A tryptophan on a short helix was the most distinctive residue of the site addressed here, on the trypsin inhibitor ClTI-1-like from Galeoidea. Leucines and a tyrosine shared its helix, and a strand and a proline-rich loop lay nearby. The binder was a 125-residue nanobody. All structures were modeled rather than measured, so every effect on binding is a prediction.

Target sequence: MGTVRTAPNYSSDEEPDCDDFPDLPVCPMFTKRVCGTDGMTYINRCNLCLYNWLNSAKVKIRYNGFCTKTRGEDEFY

Starting nanobody: EVQLVESGGGLVQPGGSLRLSCAASGFTFSDAAIAWFRQAPGKEREGVSGINIGSGSTYYADSVKGRFTISSDNAKNTVYLQMNSLRPEDTAVYYCARLTVGISGGVIYVDFGYWGKGTLVTVSS

This is the structural model for those sequences.
């Protein structure tokens, strides 16, 4: 908390590593939420992979867990 | 109404080939994703292969890679599964399904939509 954060470091967004899921298009039903770079929460990483595949999208993982920040909370400039 | 109708199953010897068809209606085919599943007696339903029709991107289960090929014909609204080098363990009822996006409690998941009645493939001497 010392210095003012200028902005979240989105350059560290994580690739979802969809090759980790050899049974696609079947995903495990485990809940392990990830927050995507599109601001949406996915029930798990495998489902983010399917979402990208289904929608021809390139959503990456911003962080683990629910997307907890609104637009204003990420004003690290 | 979404409909998916499988056909092309039958009895085939080990090492043989079959082509399954999944005729689709009731949704925009050209931007959909369709997957094949199978269920052998006494076993859980498992994924086999899938295709994103708009991009042409495909998935295959490790157990069928190199033997099965998924494809589509947009003019006929049909997805095919070409099954080569068939083995007795490929014996199952084969289903096609449309993948859809759901949202529950603000959380995105991908689920399987409508299932047909399936088509039986038997690989036996």
């Amino acid at each position: 908390m010392g210095t003012v954060r200028t902005a979240p470091n989105y350059s560290s967004d994580e690739e979802p590593d969809c090759d980790d899921f050899p049974d696609l298009p079947v995903c495990p039903m485990f809940t392990k939420r990830v927050c995507g770079t599109d601001g949406m929460t996915y029930i798990n990483r495998c489902n983010l992979c399917l979402y990208n595949w289904l929608n021809s999208a390139k959503v990456k993982i911003r962080y683990n867990g629910f997307c907890t920040k609104t637009r204003g909370e990420d004003e690290f400039y | 109404e979404v409909q998916l109708v499988e056909s092309g199953g039958g009895l085939v010897q080990p090492g043989g080939s079959l082509r399954l068809s999944c005729a689709a209606s009731g949704f925009t085919f050209s931007d959909a994703a369709i997957a094949w599943f199978r269920q052998a007696p006494g076993k859980e339903r498992e994924g086999v292969s899938g295709i994103n029709i708009g991009s042409g991107s495909t998935y295959y289960a490790d157990s069928v890679k190199g033997r099965f090929t998924i494809s589509s014909d947009n003019a006929k609204n049909t997805v095919y599964l070409q099954m080569n080098s068939l083995r007795p363990e490929d014996t199952a009822v084969y289903y096609c399904a449309r993948l859809t996006v759901g949202i529950s409690g603000g959380v995105i998941y991908v689920d399987f939509g409508y299932w047909g009645k399936g088509t039986l493939v038997t690989v036996s001497s």

Residues are numbered sequentially along each chain, without an antibody numbering scheme. At the start, the nanobody's A33, N52, S57 and Y59 surrounded target W53. In CDR3, I108 formed backbone hydrogen bonds with target T41 and I43, while V101 and V110 met the helix.

## Step 1: V110I

The nanobody's V110 lay against target L50 and Y51, with its backbone hydrogen-bonded to N47. With V110I, predicted affinity rose, and the variant became the running best. Isoleucine kept those contacts and also reached target L54, so its extra carbon probably covered more of the helix's hydrophobic face. Elsewhere, framework D62 gained a backbone hydrogen bond with target P22, although framework E46 came close to the like-charged target D23.

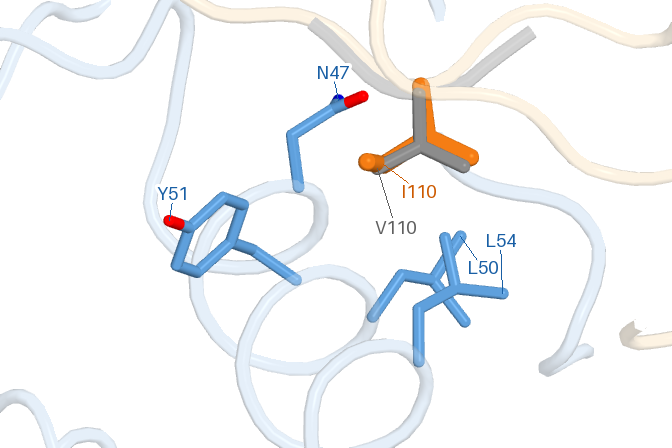
V110I beside target N47, L50, Y51 and L54, with the old side chain in gray, the new one in orange and the target's residues in blue. Only one of the repeated predictions is pictured each time, with dashes for its possible hydrogen bonds; some don't hold up in repeat predictions, and the text doesn't count them.

## Step 2: I51L/V107L

In CDR2, I51 only grazed target W53, whereas V107 in CDR3 rested on target T41, Y42, I43 and F66. The I51L/V107L variant was predicted to bind worse and was set aside. The new leucine at 51 remained peripheral. L107 exchanged target Y42 for R33, and the nanobody's D62 lost its hold on P22. Compact valine may have suited the strand better, but neither substitution was tested alone.

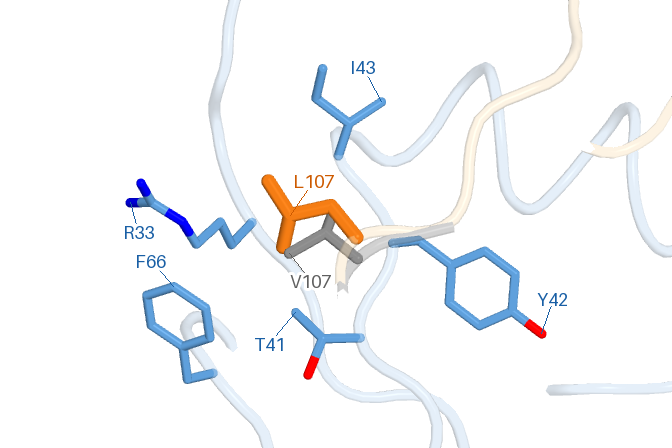
V107L with target R33, T41, Y42, I43 and F66.

## Step 3: G50L/T58V/G105L

These nanobody positions had all been marginal: G50 brushed target P25 and W53, T58 brushed W53, and G105 brushed F66. Together, the substitutions were predicted to impair binding. The leucine at 50 did settle against P25 and W53, but V58 added nothing and L105 had no steady partner. Meanwhile, the nanobody's A33 lost target W53 and L54, and A35 lost P25. The added bulk may have displaced existing contacts, or the loss of glycines may have strained the backbone.

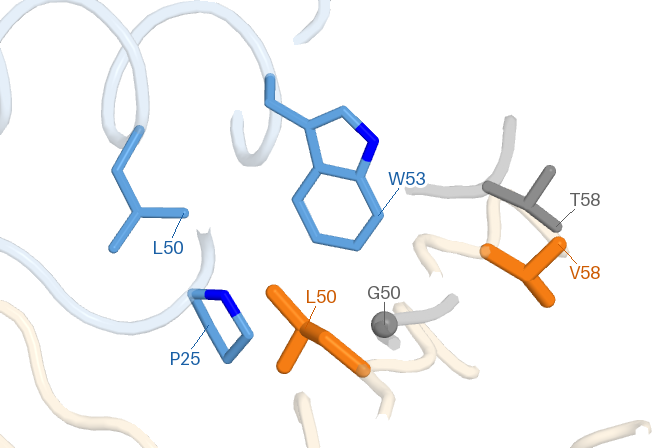
G50L and T58V near target P25, L50 and W53.

## Step 4: L99A/V101P/I110V

Three CDR3 residues facing the helix were replaced. L99 had touched target W53 and L54, V101 had touched Y51, and I110 had touched L50, Y51 and L54. Predicted affinity decreased. A99 scarcely reached its former partners, P101 moved from Y51 to L54, and V110 retained the isoleucine's contacts. The hydrogen bond from the nanobody's S57 to W53 also disappeared. Thinner hydrophobic coverage of the helix was a plausible cause, though no single substitution could be blamed.

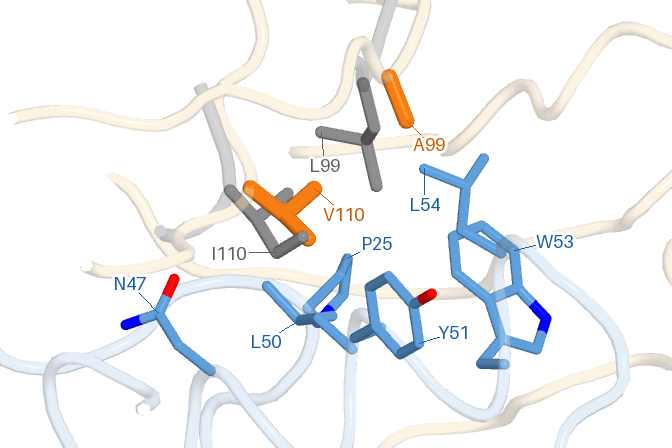
I110V and L99A with target P25, N47, L50, Y51, W53 and L54.

## Step 5: S55D/I110L

S55 in CDR2 had only a glancing contact with target S56, while I110 sat on L50, Y51 and L54. Predicted binding was improved by S55D/I110L, which was carried forward as the running best. D55 formed a hydrogen bond with S56, and L110 added packing against N47 to the existing backbone bond. The nanobody's L99 also gained target L50, and Y59 gained P25. Either the new polar contact or a closer fit along the helix could have been responsible.

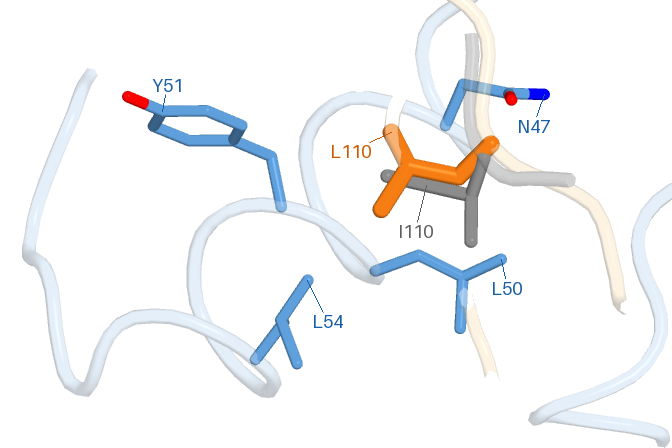
I110L against target N47, L50, Y51 and L54.

## Step 6: S57W/L110I

The nanobody's S57 was hydrogen-bonded to target W53, and L110 covered N47, L50, Y51 and L54. When both were replaced, predicted affinity fell sharply. W57 lay against W53 without the hydrogen bond, and I110 kept the leucine's partners. The nanobody's L99 lost target L50 and F112 lost P25, although other contacts appeared. The missing bond and the altered CDR3 packing might both have contributed.

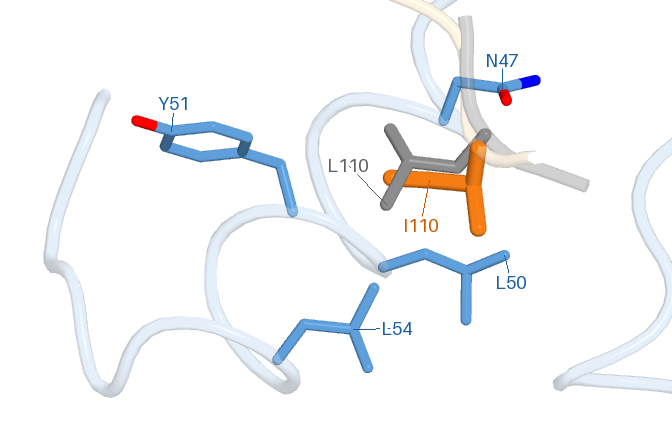
L110I with target N47, L50, Y51 and L54.

## Step 7: L110I

Here L110, which spanned the target helix from N47 to L54, was changed alone. L110I was predicted to bind far worse. Isoleucine kept the backbone bond to N47 but no longer packed against that residue. The nanobody's F37, Y59 and L99 also lost target V26, P25 and L50, respectively. In this background, branching next to the backbone apparently seated the nanobody less well. The result also suggested that leucine had mattered to the predicted gain in step 5, since D55 was still present.

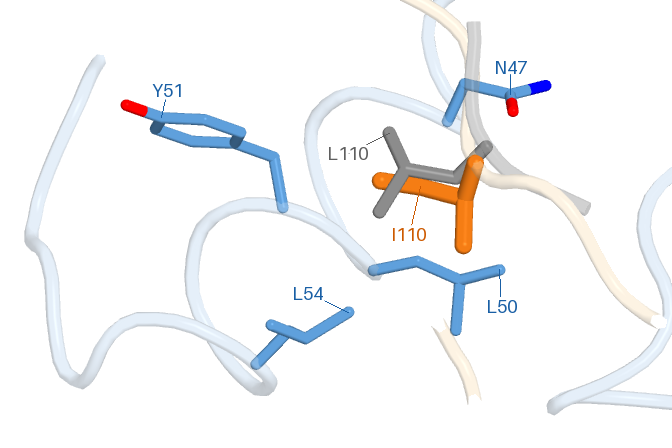
L110I facing target N47, L50, Y51 and L54.

## Step 8: S57W/G102L/G105L

This step replaced the nanobody's S57, the hydrogen-bond partner of target W53, and two CDR3 glycines. G102 had no steady target contact, and G105 skimmed F66. Predicted binding was greatly reduced. W57 again traded the hydrogen bond for nonpolar contact, and neither leucine found a stable partner. Exposed leucines would offer little in return for the backbone freedom of glycine, although their effect could not be separated from that of W57.

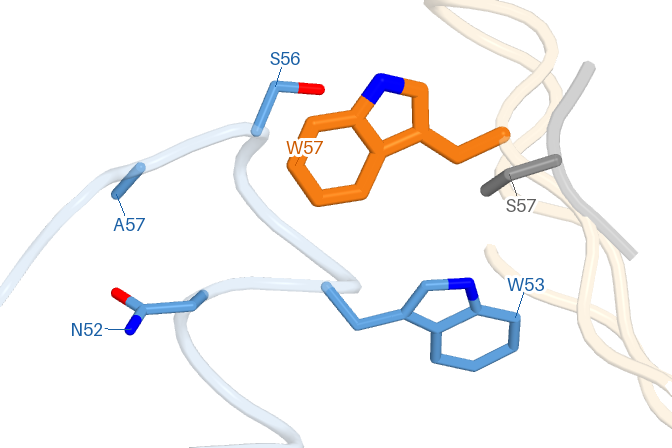
S57W beside target N52, W53, S56 and A57.

## Step 9: Y59I

Y59 in CDR2 lay across L24 and P25 of the target loop. Its replacement by isoleucine was predicted to impair binding. I59 touched target W53 but gave up both loop residues. With serine at 57, the new contact seemingly did not make up for the surface that the aromatic ring had covered.

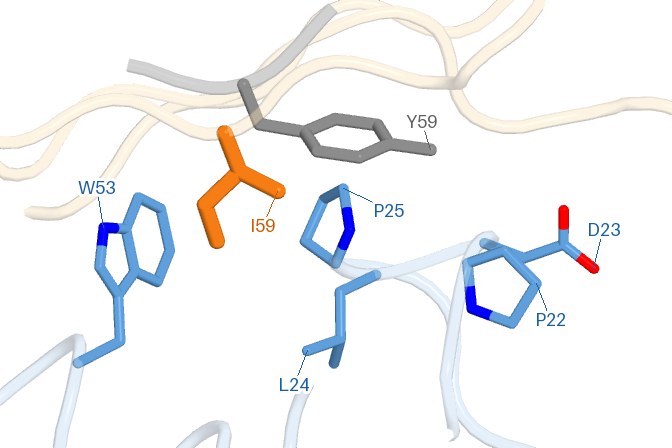
Y59I with target P22, D23, L24, P25 and W53.

## Step 10: Y109F

The nanobody's Y109 leaned on target I43. After Y109F, predicted binding was essentially unchanged, and the running best kept its tyrosine. Phenylalanine made the same contact, suggesting that the hydroxyl contributed little.

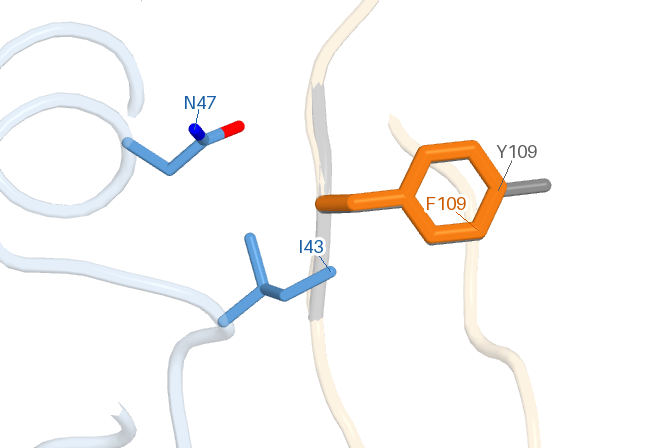
Y109F near target I43 and N47.

## Step 11: L110Y

L110, seated among target N47, L50, Y51 and L54, was exchanged for tyrosine. Predicted affinity decreased steeply. Y110 had the same partners, but the pose shifted, separating the nanobody's L99 from target W53 and I108 from Y51. The ring was probably too large to fit without moving its neighbors.

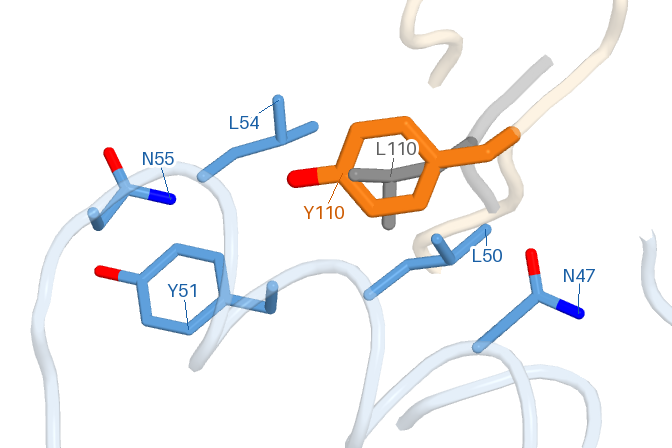
L110Y with target N47, L50, Y51, L54 and N55.

## Step 12: N52R/L99Y/Y109A

The nanobody's N52 touched target W53 and hydrogen-bonded to the backbone of W53 and L54. L99 contacted target L50, W53 and L54, and Y109 contacted I43. The triple variant was predicted to bind much worse. It could not be placed on the target with confidence, so no new contacts could be assigned. Arginine would be unlikely to reproduce asparagine's short-range bonds, but any of the substitutions might have disrupted the fit.

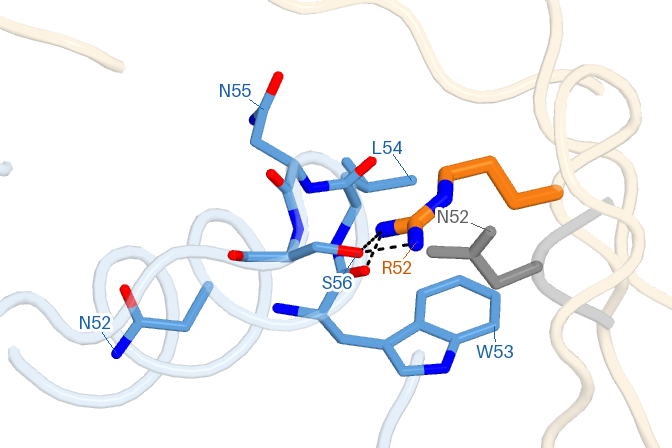
The nanobody's N52R with target N52, W53, L54, N55 and S56.

## Step 13: S57W/Y59I/L110I

Before this step, the nanobody's S57 was bonded to target W53, Y59 covered L24 and P25, and L110 lay along the helix. With all three replaced, predicted affinity increased, giving a new running best. W57 nestled against target N52 and W53, and its backbone formed a hydrogen bond with W53. I59 bridged P25 and W53, while I110 retained L50, Y51 and the bond to N47. The nanobody's A33 and A35 regained target L54 and P25, and framework G47 bonded to D23.

Each substitution had previously appeared only in variants with lower predicted affinity, and this design differed from that of step 6 solely by Y59I. The smaller residue at 59 may have given W57 room to settle, so that the pair enclosed W53. Whether isoleucine at 110 helped here remained unknown.

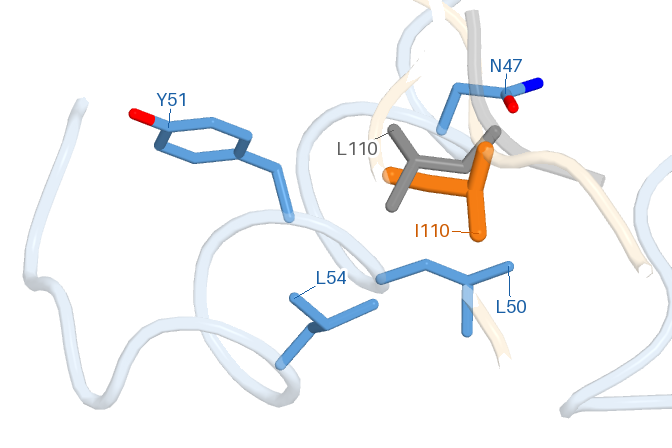
L110I alongside target N47, L50, Y51 and L54.

## Step 14: L99I

In the new running best, L99 of CDR3 rested on target W53. L99I was predicted to impair binding severely. Yet I99 kept W53 and added L54, while the nanobody's V101 gained L54 and I110 gained packing with N47. The contacts therefore did not explain the result. Branching beside the backbone may have been unfavorable at the base of CDR3.

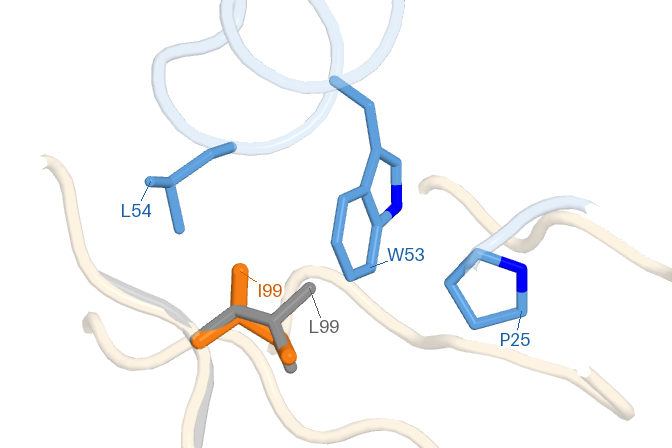
L99I with target P25, W53 and L54.

## Step 15: L99Y/F112Y

The nanobody's L99 touched target W53, and F112 touched V26. With tyrosine at both positions, predicted affinity fell markedly. Y99 reached target P25, L50, W53 and L54 and hydrogen-bonded to the P25 backbone. However, Y112 only skimmed P25 and V26, and framework G47 lost its bond to D23. The larger, more polar side chains may have crowded the target loop.

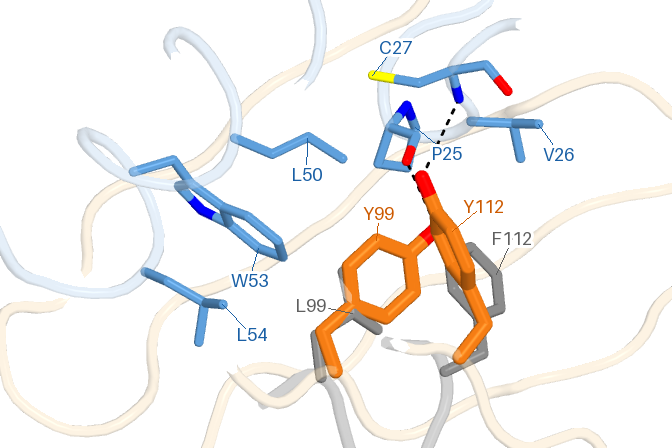
L99Y and F112Y near target P25, V26, C27, L50, W53 and L54.

## Step 16: I59Y/I110V

Two nanobody positions reverted to their starting residues: I59, which bridged target P25 and W53, and I110, which covered L50 and Y51. Predicted binding was strongly reduced. Y59 hydrogen-bonded to the backbone of target P22 and L24 but left W53, and V110 lost Y51. Framework G47 and A61 both lost target D23. The new hydrogen bonds apparently did not offset these losses. The result agreed with a poor pairing of W57 and Y59, although valine may have shared the cost.

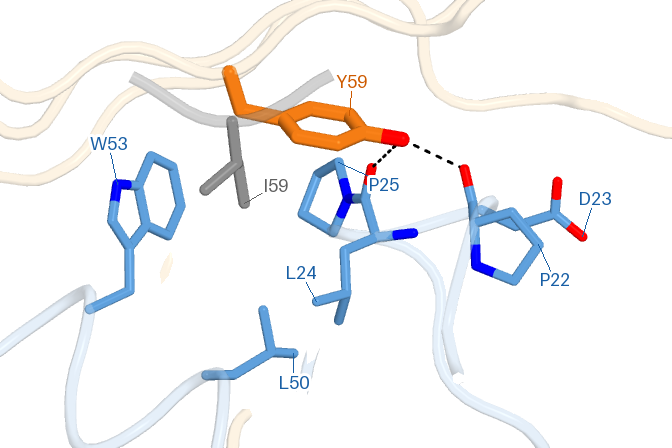
I59Y with target P22, D23, L24, P25, L50 and W53.

## What the predictions favored

The best design overall came from step 13 and carried S55D/S57W/Y59I/V110I relative to the start. It was predicted to bind far better than the starting nanobody, with a confidently modeled interface.

Final nanobody: EVQLVESGGGLVQPGGSLRLSCAASGFTFSDAAIAWFRQAPGKEREGVSGINIGDGWTIYADSVKGRFTISSDNAKNTVYLQMNSLRPEDTAVYYCARLTVGISGGVIYIDFGYWGKGTLVTVSS

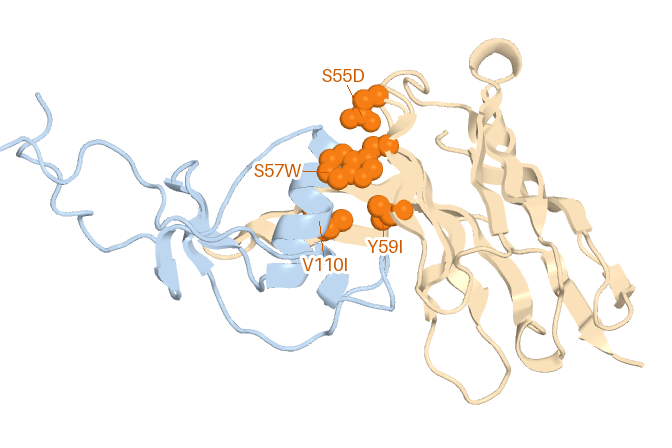
The whole final complex, with the target in pale blue, the nanobody in pale orange and the side chains that differ from the start as orange spheres.

The predictions favored enclosing target W53 with the nanobody's A33, L99, W57 and I59, the last two succeeding only in combination. Short polar side chains, the nanobody's N52 and D55, supplied hydrogen bonds around the end of the helix, although neither was tested alone. Target L50 and Y51 suited a medium aliphatic residue at 110: leucine did best alongside S57 and Y59, while isoleucine was compatible with W57 and I59. Along the target strand, the best design kept V107, the backbone pairing of I108, and an aromatic ring at 109, where tyrosine and phenylalanine served about equally. Its F112 and framework residues held the target loop from P22 to V26.

The predictions argued against tyrosine at 110, isoleucine at 99, and W57 beside Y59. Less certainly, because other substitutions accompanied them, they disfavored alanine or tyrosine at 99, arginine at 52, and leucines in place of the glycines at 50, 102 and 105. Extra contacts did not reliably raise predicted affinity, and each side chain had to suit its neighbors as well as the target.